Side-chain choices for an antibody against a DUF427 domain-containing protein

How does an antibody grip a surface where opposite charges, exposed backbone and greasy side chains lie close together? That is the problem posed by this site on a DUF427 domain-containing protein. A charge that attracts one residue may repel its neighbour, and every polar group pulled out of water needs a new partner.

The target sequence is: MKAVWKGATLAESEKTAVVENNHYFPPDSINKEYFRGSDKHTICPWKGKASYYHIIVGDQLNADAAWYYPAPKKAAAHIKNYLAFWHGVEVRE

The starting antibody Fv is: VH: QVELVQSGAEVKKPGESLKISCKGSGYTFTKYYMGWVRQAPGKGLEWMGEILPEISETEYSPSFQGQVTISADKSISTAYLQWSSLKASDTAMYYCARIILRNRDMDYWGQGTLVTVSS VL: DIALTQPASVSGSPGQSITISCTGTSSDVMDPSGLSWYQQHPGKAPKLMIYEASKRPSGVSNRFSGSKSGNTASLTISGLQAEDEADYYCSSADFILRIMVFGGGTKLTVL

Computed backbone of the complex, before any changes:
Amino acid sequence: MKAVWKGATLAESEKTAVVENNHYFPPDSINKEYFRGSDKHTICPWKGKASYYHIIVGDQLNADAAWYYPAPKKAAAHIKNYLAFWHGVEVRE
Amino acid sequence: QVELVQSGAEVKKPGESLKISCKGSGYTFTKYYMGWVRQAPGKGLEWMGEILPEISETEYSPSFQGQVTISADKSISTAYLQWSSLKASDTAMYYCARIILRNRDMDYWGQGTLVTVSS
Amino acid sequence: DIALTQPASVSGSPGQSITISCTGTSSDVMDPSGLSWYQQHPGKAPKLMIYEASKRPSGVSNRFSGSKSGNTASLTISGLQAEDEADYYCSSADFILRIMVFGGGTKLTVL
């Protein structure tokens, strides 16, 4: 699986976890140069508190385009620190 | 013709407030971070923090968190650094610098604003 | 905990080459993509000399070169000139935390 935006490969892994139709990428599969911490957080009732990253490719910003759970609830422990993507990030084989 | 023009030198007393400015021109202001760098007399450079004006998101060095406020008014392409209560140890030169999104280079710098806080 | 250590001063004669070192702590990641060097003349704002560990901005002389090995970045100035006498700062960026750190600076004297 690959996560791609504006021609950049943001993450690549053969072992993503699929939860609620989202591919969650292992934290060691990302290309860190494209990621910036975000102040955004959301609460999922069963996964816990999500944190977000901005994606930057060149001079282009995709705000809050990735999310992850740094301290997930028990039912989501298997995706701790795994990253999922939205906002036009292409996830493909 | 990227240019960063800072407000003039300030002489203040301890306990006073201060807001200094940095106006950017010759580029799209919201497409870059604006950073603030302190240099105490005879000392090195210290990164204080930055703002991304597009989304009004700030980040601070741990050494300066809670000590200053960074803000921007994108309608006039201006960033600000603000103290609510100055200390003598705030005496320094303060630079603004444009930060490239991709690699975080500080590619253009303002002329500096000298702040003197005499006790 | 990112900290960058530079020598306080270096010196060289006109026409010689010198190298200024910048060493990160053991907990630091000396990622080339976030490594930069700045030159500052007295009373002037800093100027970007090297970015991404080894790249030069347009208008910077090819006498300035950057490299990295392990936890140490190096700025090399060849063919020293009197105008090179200045303070030099390395910097490192953490892209995830959106923070930057400067080294303590190195005063270059041209004798």

Numbering runs sequentially along each chain, without a standard antibody scheme. All structures and binding outcomes here are computed, and none has been measured. Each trial alters the current lead, the best design so far, and is compared with it.

Trial 1 is light-chain F95W, in CDR-L3, where the phenylalanine rests against target R36. Is this variant likely to gain or lose affinity?

Prediction: Likely to lose affinity. No reliable bound structure emerges, so we can only suspect that the larger ring fits poorly.

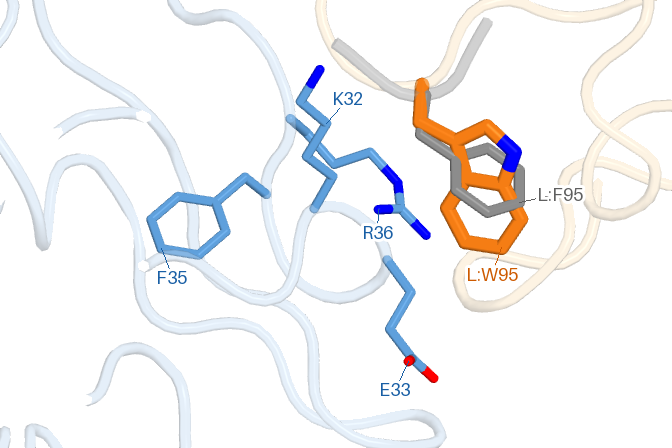
Light-chain F95W near target K32, E33, F35 and R36, with the old side chain gray, the new one orange and target residues blue. Each close-up shows one of several predicted models, with close polar atoms joined by dashes; a bond that most other predictions lack is treated as absent in the text.

Trial 2 is heavy-chain E57Y, in CDR-H2. The glutamate lies against target D39 and H54, hydrogen bonding to H54 and the D39 backbone despite the nearby like charge. What would you expect tyrosine to do to binding?

Prediction: Probably weaken it greatly. The complex is too uncertain to interpret, though a bulky ring plausibly cannot reproduce the carboxylate's hydrogen bonds.

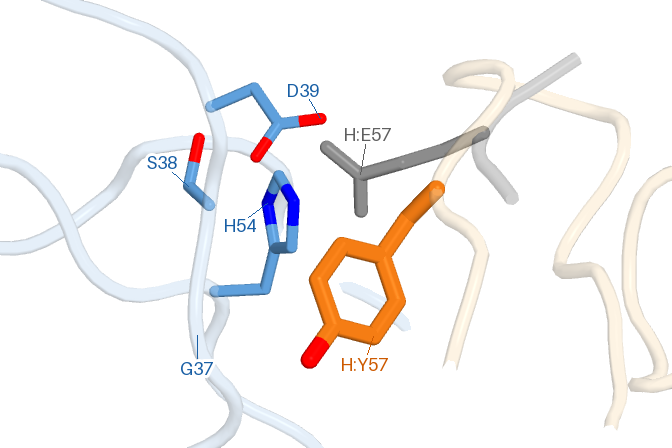
Heavy-chain E57Y near target G37, S38, D39 and H54.

Trial 3 is light-chain F95N, which replaces the ring against target R36 with a small amide. Is this variant predicted to be the better binder?

Prediction: Yes, predicted better, and it becomes the current lead. Asparagine still touches target R36, now hydrogen bonds to it, and adds a backbone-to-backbone bond with target G37. Heavy-chain Y33 also bonds to that arginine, while the backbones of heavy-chain L101 and R102 release it, and heavy-chain K31 gains a salt bridge to target D59. A compact polar residue seems to let the interface settle differently.

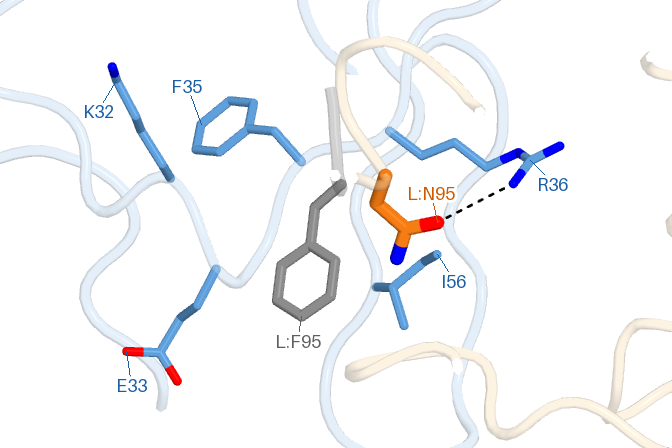
Light-chain F95N near target K32, E33, F35, R36 and I56.

Trial 4 is heavy-chain Y33R, in CDR-H1. The tyrosine leans on target R36 and hydrogen bonds to it. Relative to the current lead, is the variant tighter or looser?

Prediction: Much looser, as modelled. The new arginine still touches target R36, bringing two positive charges together. Heavy-chain E54 and I55 lose contact with target L61 and H54 respectively, and heavy-chain E57 loses a salt bridge it had formed with target R36. Repulsion probably unsettles the neighbouring loop.

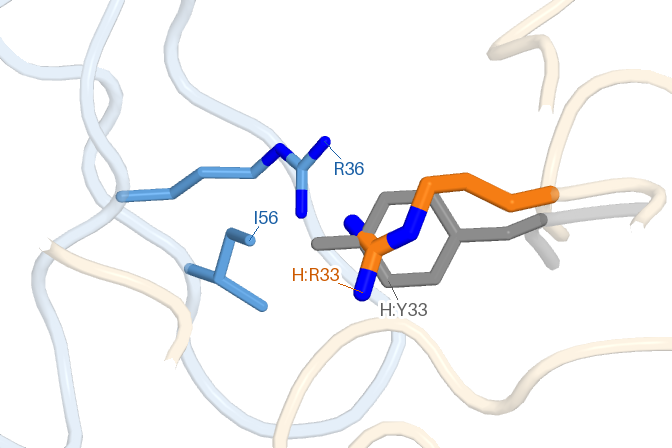
Heavy-chain Y33R near target R36 and I56.

Trial 5 is light-chain S33L, in CDR-L1, where the serine has no consistent contact with the target. Does leucine make a better or a worse binder?

Prediction: A better binder is expected, and the change is carried forward. Leucine reaches target E33, and heavy-chain I55 gains contact with target L61. Glutamate has a hydrocarbon stem beneath its charge, which may give leucine a surface to cover.

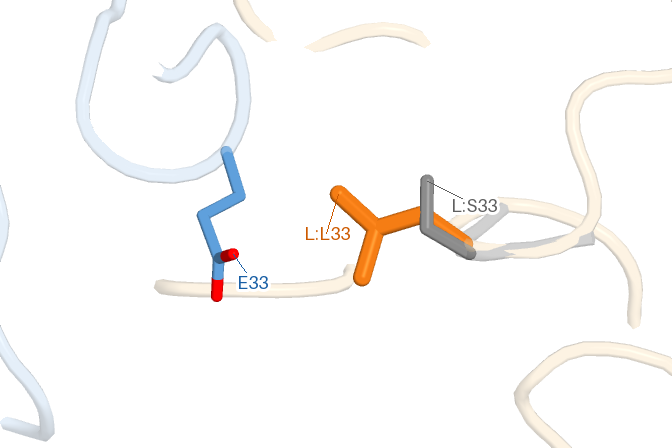
Light-chain S33L near target E33.

Trial 6 is heavy-chain E57Q. In the current lead, this glutamate forms a salt bridge with target R36 alongside its hydrogen bonds to target H54 and the D39 backbone. Should we consider its neutral counterpart a downgrade?

Prediction: Yes, a large predicted downgrade. Glutamine keeps the bond to target H54, but loses the salt bridge and bonds to the backbone of target G37 instead of D39. Light-chain I96 and R98 lose their own bonds to that glycine. Since size hardly changes, the carboxylate itself appears to matter.

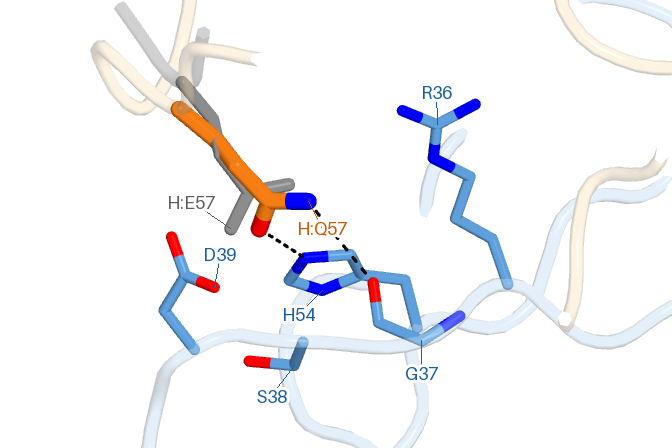
Heavy-chain E57Q near target R36, G37, S38, D39 and H54.

Trial 7 is light-chain D31N + I99P, in CDR-L1 and CDR-L3 respectively. Neither original residue regularly touches the target. Is affinity likely to rise or fall?

Prediction: Likely to fall sharply, with no dependable picture of the complex. Proline restricts the backbone and might distort CDR-L3, but the two changes cannot be judged separately.

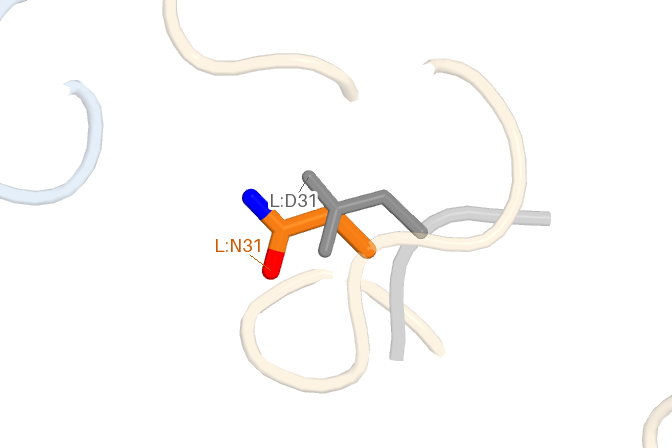
Light-chain D31N, with no target residue close enough to draw.

Trial 8 is heavy-chain N103S, at a CDR-H3 position without lasting target contact. What, if anything, should this do to binding strength?

Prediction: Probably nothing. Serine makes no lasting contact either, so exchanging these small polar residues seems to matter little. The current lead keeps asparagine.

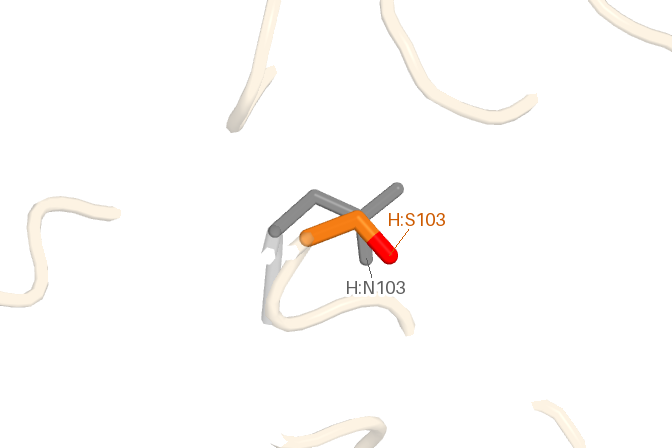
Heavy-chain N103S, with no target residue near enough to show.

Trial 9 is heavy-chain Y33F. The tyrosine both touches and hydrogen bonds to target R36, and phenylalanine is the same ring without the hydroxyl. Is this the better binder?

Prediction: Yes, predicted better, and it becomes the current lead. The ring stays against target R36 without the hydrogen bond. Also gone are the salt bridge from heavy-chain E57 to that arginine and the backbone bond from light-chain I96 to target G37. These losses do not explain the gain, though perhaps burying the hydroxyl costs more than its bond repays.

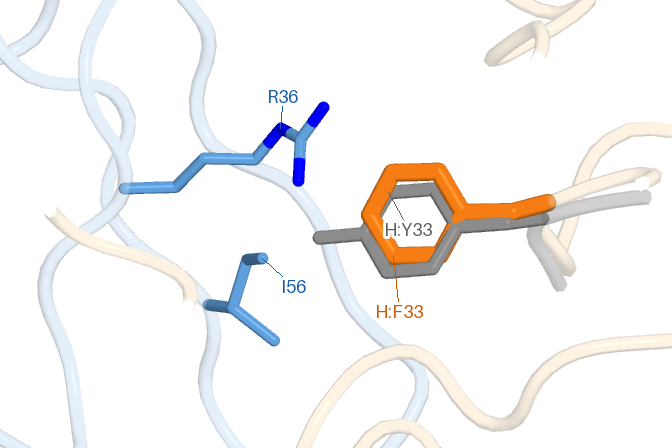
Heavy-chain Y33F near target R36 and I56.

Trial 10 is heavy-chain E57H + light-chain I96V. The glutamate bonds to target H54 and the D39 backbone, while the CDR-L3 isoleucine nestles against target K32, F35 and Y53. Is the result tighter or looser than the current lead?

Prediction: Far looser, as computed. Histidine trades the glutamate's contacts for a hydrogen bond to target R36, valine reaches only target F35, and light-chain R98 loses its bond to target G37. Lost hydrogen bonds, thinner packing or both could be responsible.

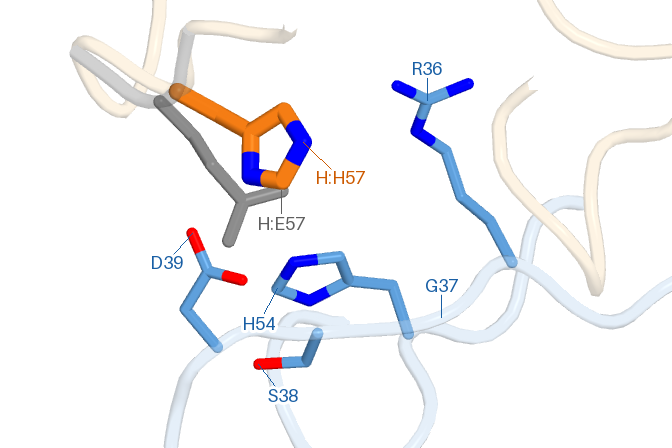
Heavy-chain E57H near target R36, G37, S38, D39 and H54.

Trial 11 is heavy-chain R102L, in CDR-H3, where the arginine now forms a salt bridge with target E33. Does the antibody become a better or a worse binder?

Prediction: A worse binder is expected. Leucine settles against target Y34 and I56, but this nonpolar contact apparently fails to make up for the charge pair.

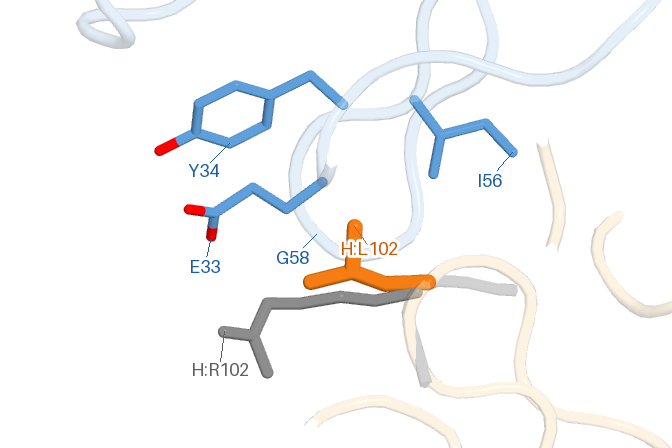
Heavy-chain R102L near target E33, Y34, I56 and G58.

Trial 12 is light-chain R98F, in CDR-L3. The arginine lies along target R36 and G37, bonds to the glycine's backbone and forms a salt bridge with target D39, although its charge sits near that of target R36. Is phenylalanine a downgrade?

Prediction: Yes, a severe predicted downgrade. The ring touches only target G37, and heavy-chain L101 loses contact with target D59. The arginine's polar interactions seem to be worth much more than relief from repulsion.

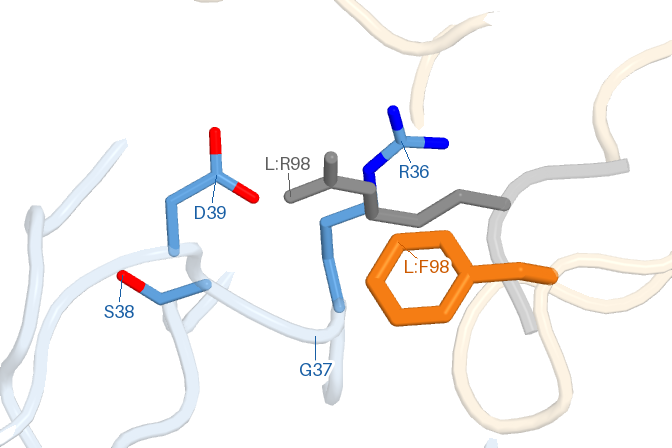
Light-chain R98F near target R36, G37, S38 and D39.

Trial 13 is heavy-chain F33Y + light-chain L33K. The phenylalanine rests on target R36, and the leucine on target E33. Is the pair likely to gain or lose affinity?

Prediction: Likely to lose affinity. The polar contacts lost in trial 9 return, and lysine forms a salt bridge with target E33 while heavy-chain R102 loses its own. One bridge thus merely replaces another. Trial 9 suggests that tyrosine contributes to the decline, but the separate effect of lysine is unknown.

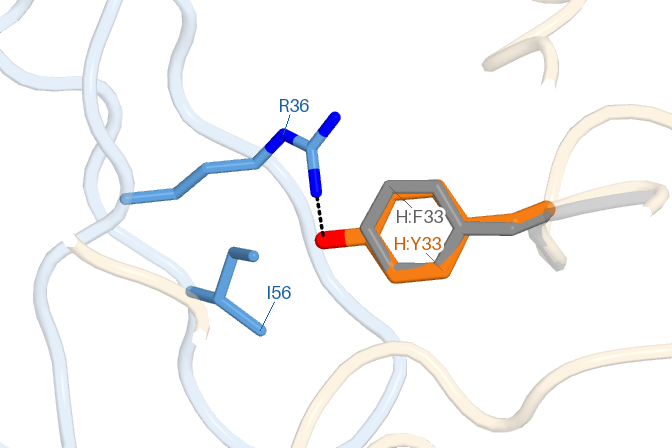
Heavy-chain F33Y near target R36 and I56.

Trial 14 is heavy-chain E57R + R102S. The glutamate bonds to target H54 and the D39 backbone, and the original arginine pairs with target E33. What would you expect these changes to do to binding?

Prediction: Probably weaken it greatly. A positive charge near target D39 might look attractive, but no trustworthy bound arrangement results. Both positions have already fared poorly when changed alone, so either could contribute.

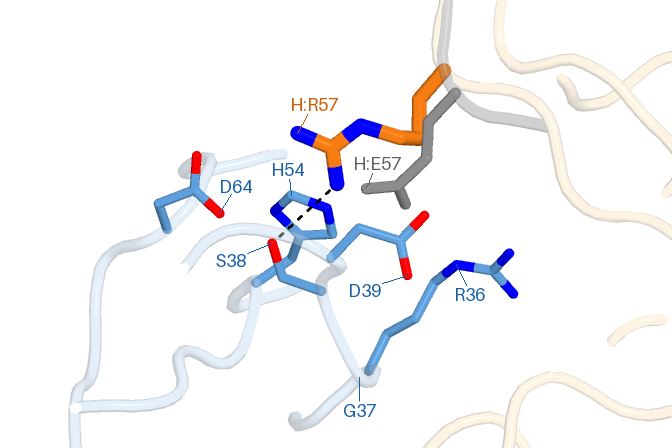
Heavy-chain E57R near target R36, G37, S38, D39, H54 and D64.

Trial 15 is light-chain I96Y, at the isoleucine that touches target K32, F35 and Y53. Is the tyrosine variant the better binder?

Prediction: No, predicted comparable, so isoleucine stays. Tyrosine covers the same residues, hydrogen bonds to target Y53 and makes a backbone-to-backbone bond with target F35. Heavy-chain R102 also reaches target G58. The added bonds may only offset the cost of taking polar groups out of water.

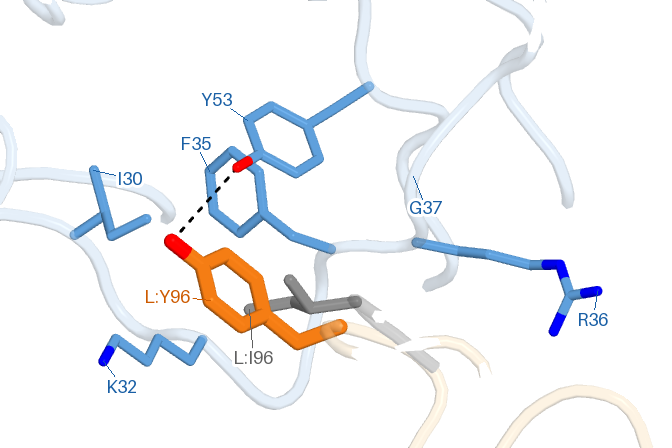
Light-chain I96Y near target I30, K32, F35, R36, G37 and Y53.

Trial 16 is heavy-chain P53V + D105A, in CDR-H2 and CDR-H3 respectively. Neither original residue maintains contact with the target. Is this variant tighter or looser than the current lead?

Prediction: Tighter, as modelled, and both changes are kept. Neither new residue maintains target contact, but heavy-chain I55 now reaches target A63. An indirect effect on loop shape is plausible, though the contacts explain little and neither change can take the credit alone.

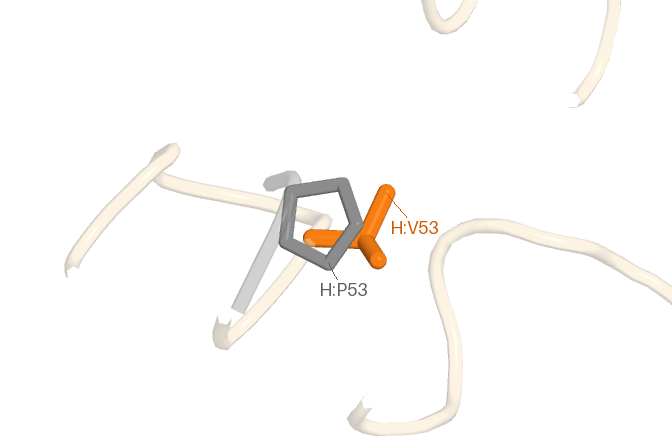
Heavy-chain P53V, with no target residue close enough to appear.

The best design overall carries light-chain S33L + F95N and heavy-chain Y33F + P53V + D105A, and is predicted to bind far better than the start.

Its sequence is: VH: QVELVQSGAEVKKPGESLKISCKGSGYTFTKYFMGWVRQAPGKGLEWMGEILVEISETEYSPSFQGQVTISADKSISTAYLQWSSLKASDTAMYYCARIILRNRAMDYWGQGTLVTVSS VL: DIALTQPASVSGSPGQSITISCTGTSSDVMDPLGLSWYQQHPGKAPKLMIYEASKRPSGVSNRFSGSKSGNTASLTISGLQAEDEADYYCSSADNILRIMVFGGGTKLTVL

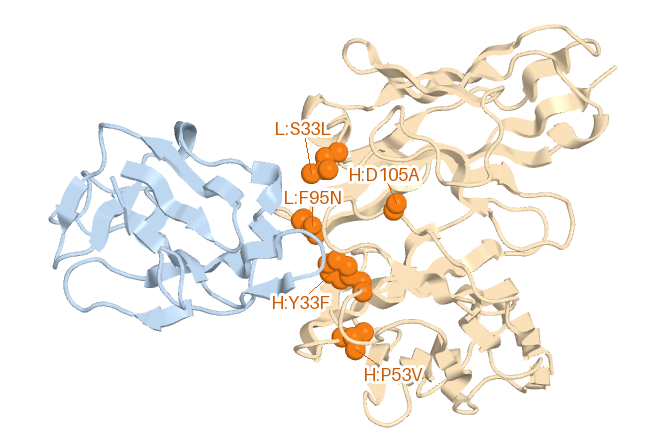
The whole final complex, with the target pale blue, the antibody pale orange and side chains that differ from the start as orange spheres.

So what does this target want? The predictions favor a precise polar grip on the stretch from target R36 to D39. Heavy-chain position 57 calls for glutamate, bonding to target H54 and the D39 backbone, and light-chain position 98 for arginine, engaging target G37 and D39. Beside target R36, they favor a small amide at light-chain position 95 and a plain aromatic ring at heavy-chain position 33, with heavy-chain E50 supplying an opposite charge in the final model.

Around that centre, the predictions favor arginine at heavy-chain position 102 and leucine at light-chain position 33, both meeting target E33. Isoleucine or tyrosine serves at light-chain position 96, covering target K32, F35 and Y53. Heavy-chain L52, I55 and L101 provide nonpolar packing around target I56 and L61, although no trial varies them.

The predictions argue against replacing heavy-chain E57 or light-chain R98 just because a like charge is near. They also disfavor a large ring at light-chain position 95, a positive charge at heavy-chain position 33, and trading the heavy-chain R102 salt bridge for greasy contact. Extra hydrogen bonds alone do not ensure better predicted binding, and loop residues that make no steady target contact can still matter.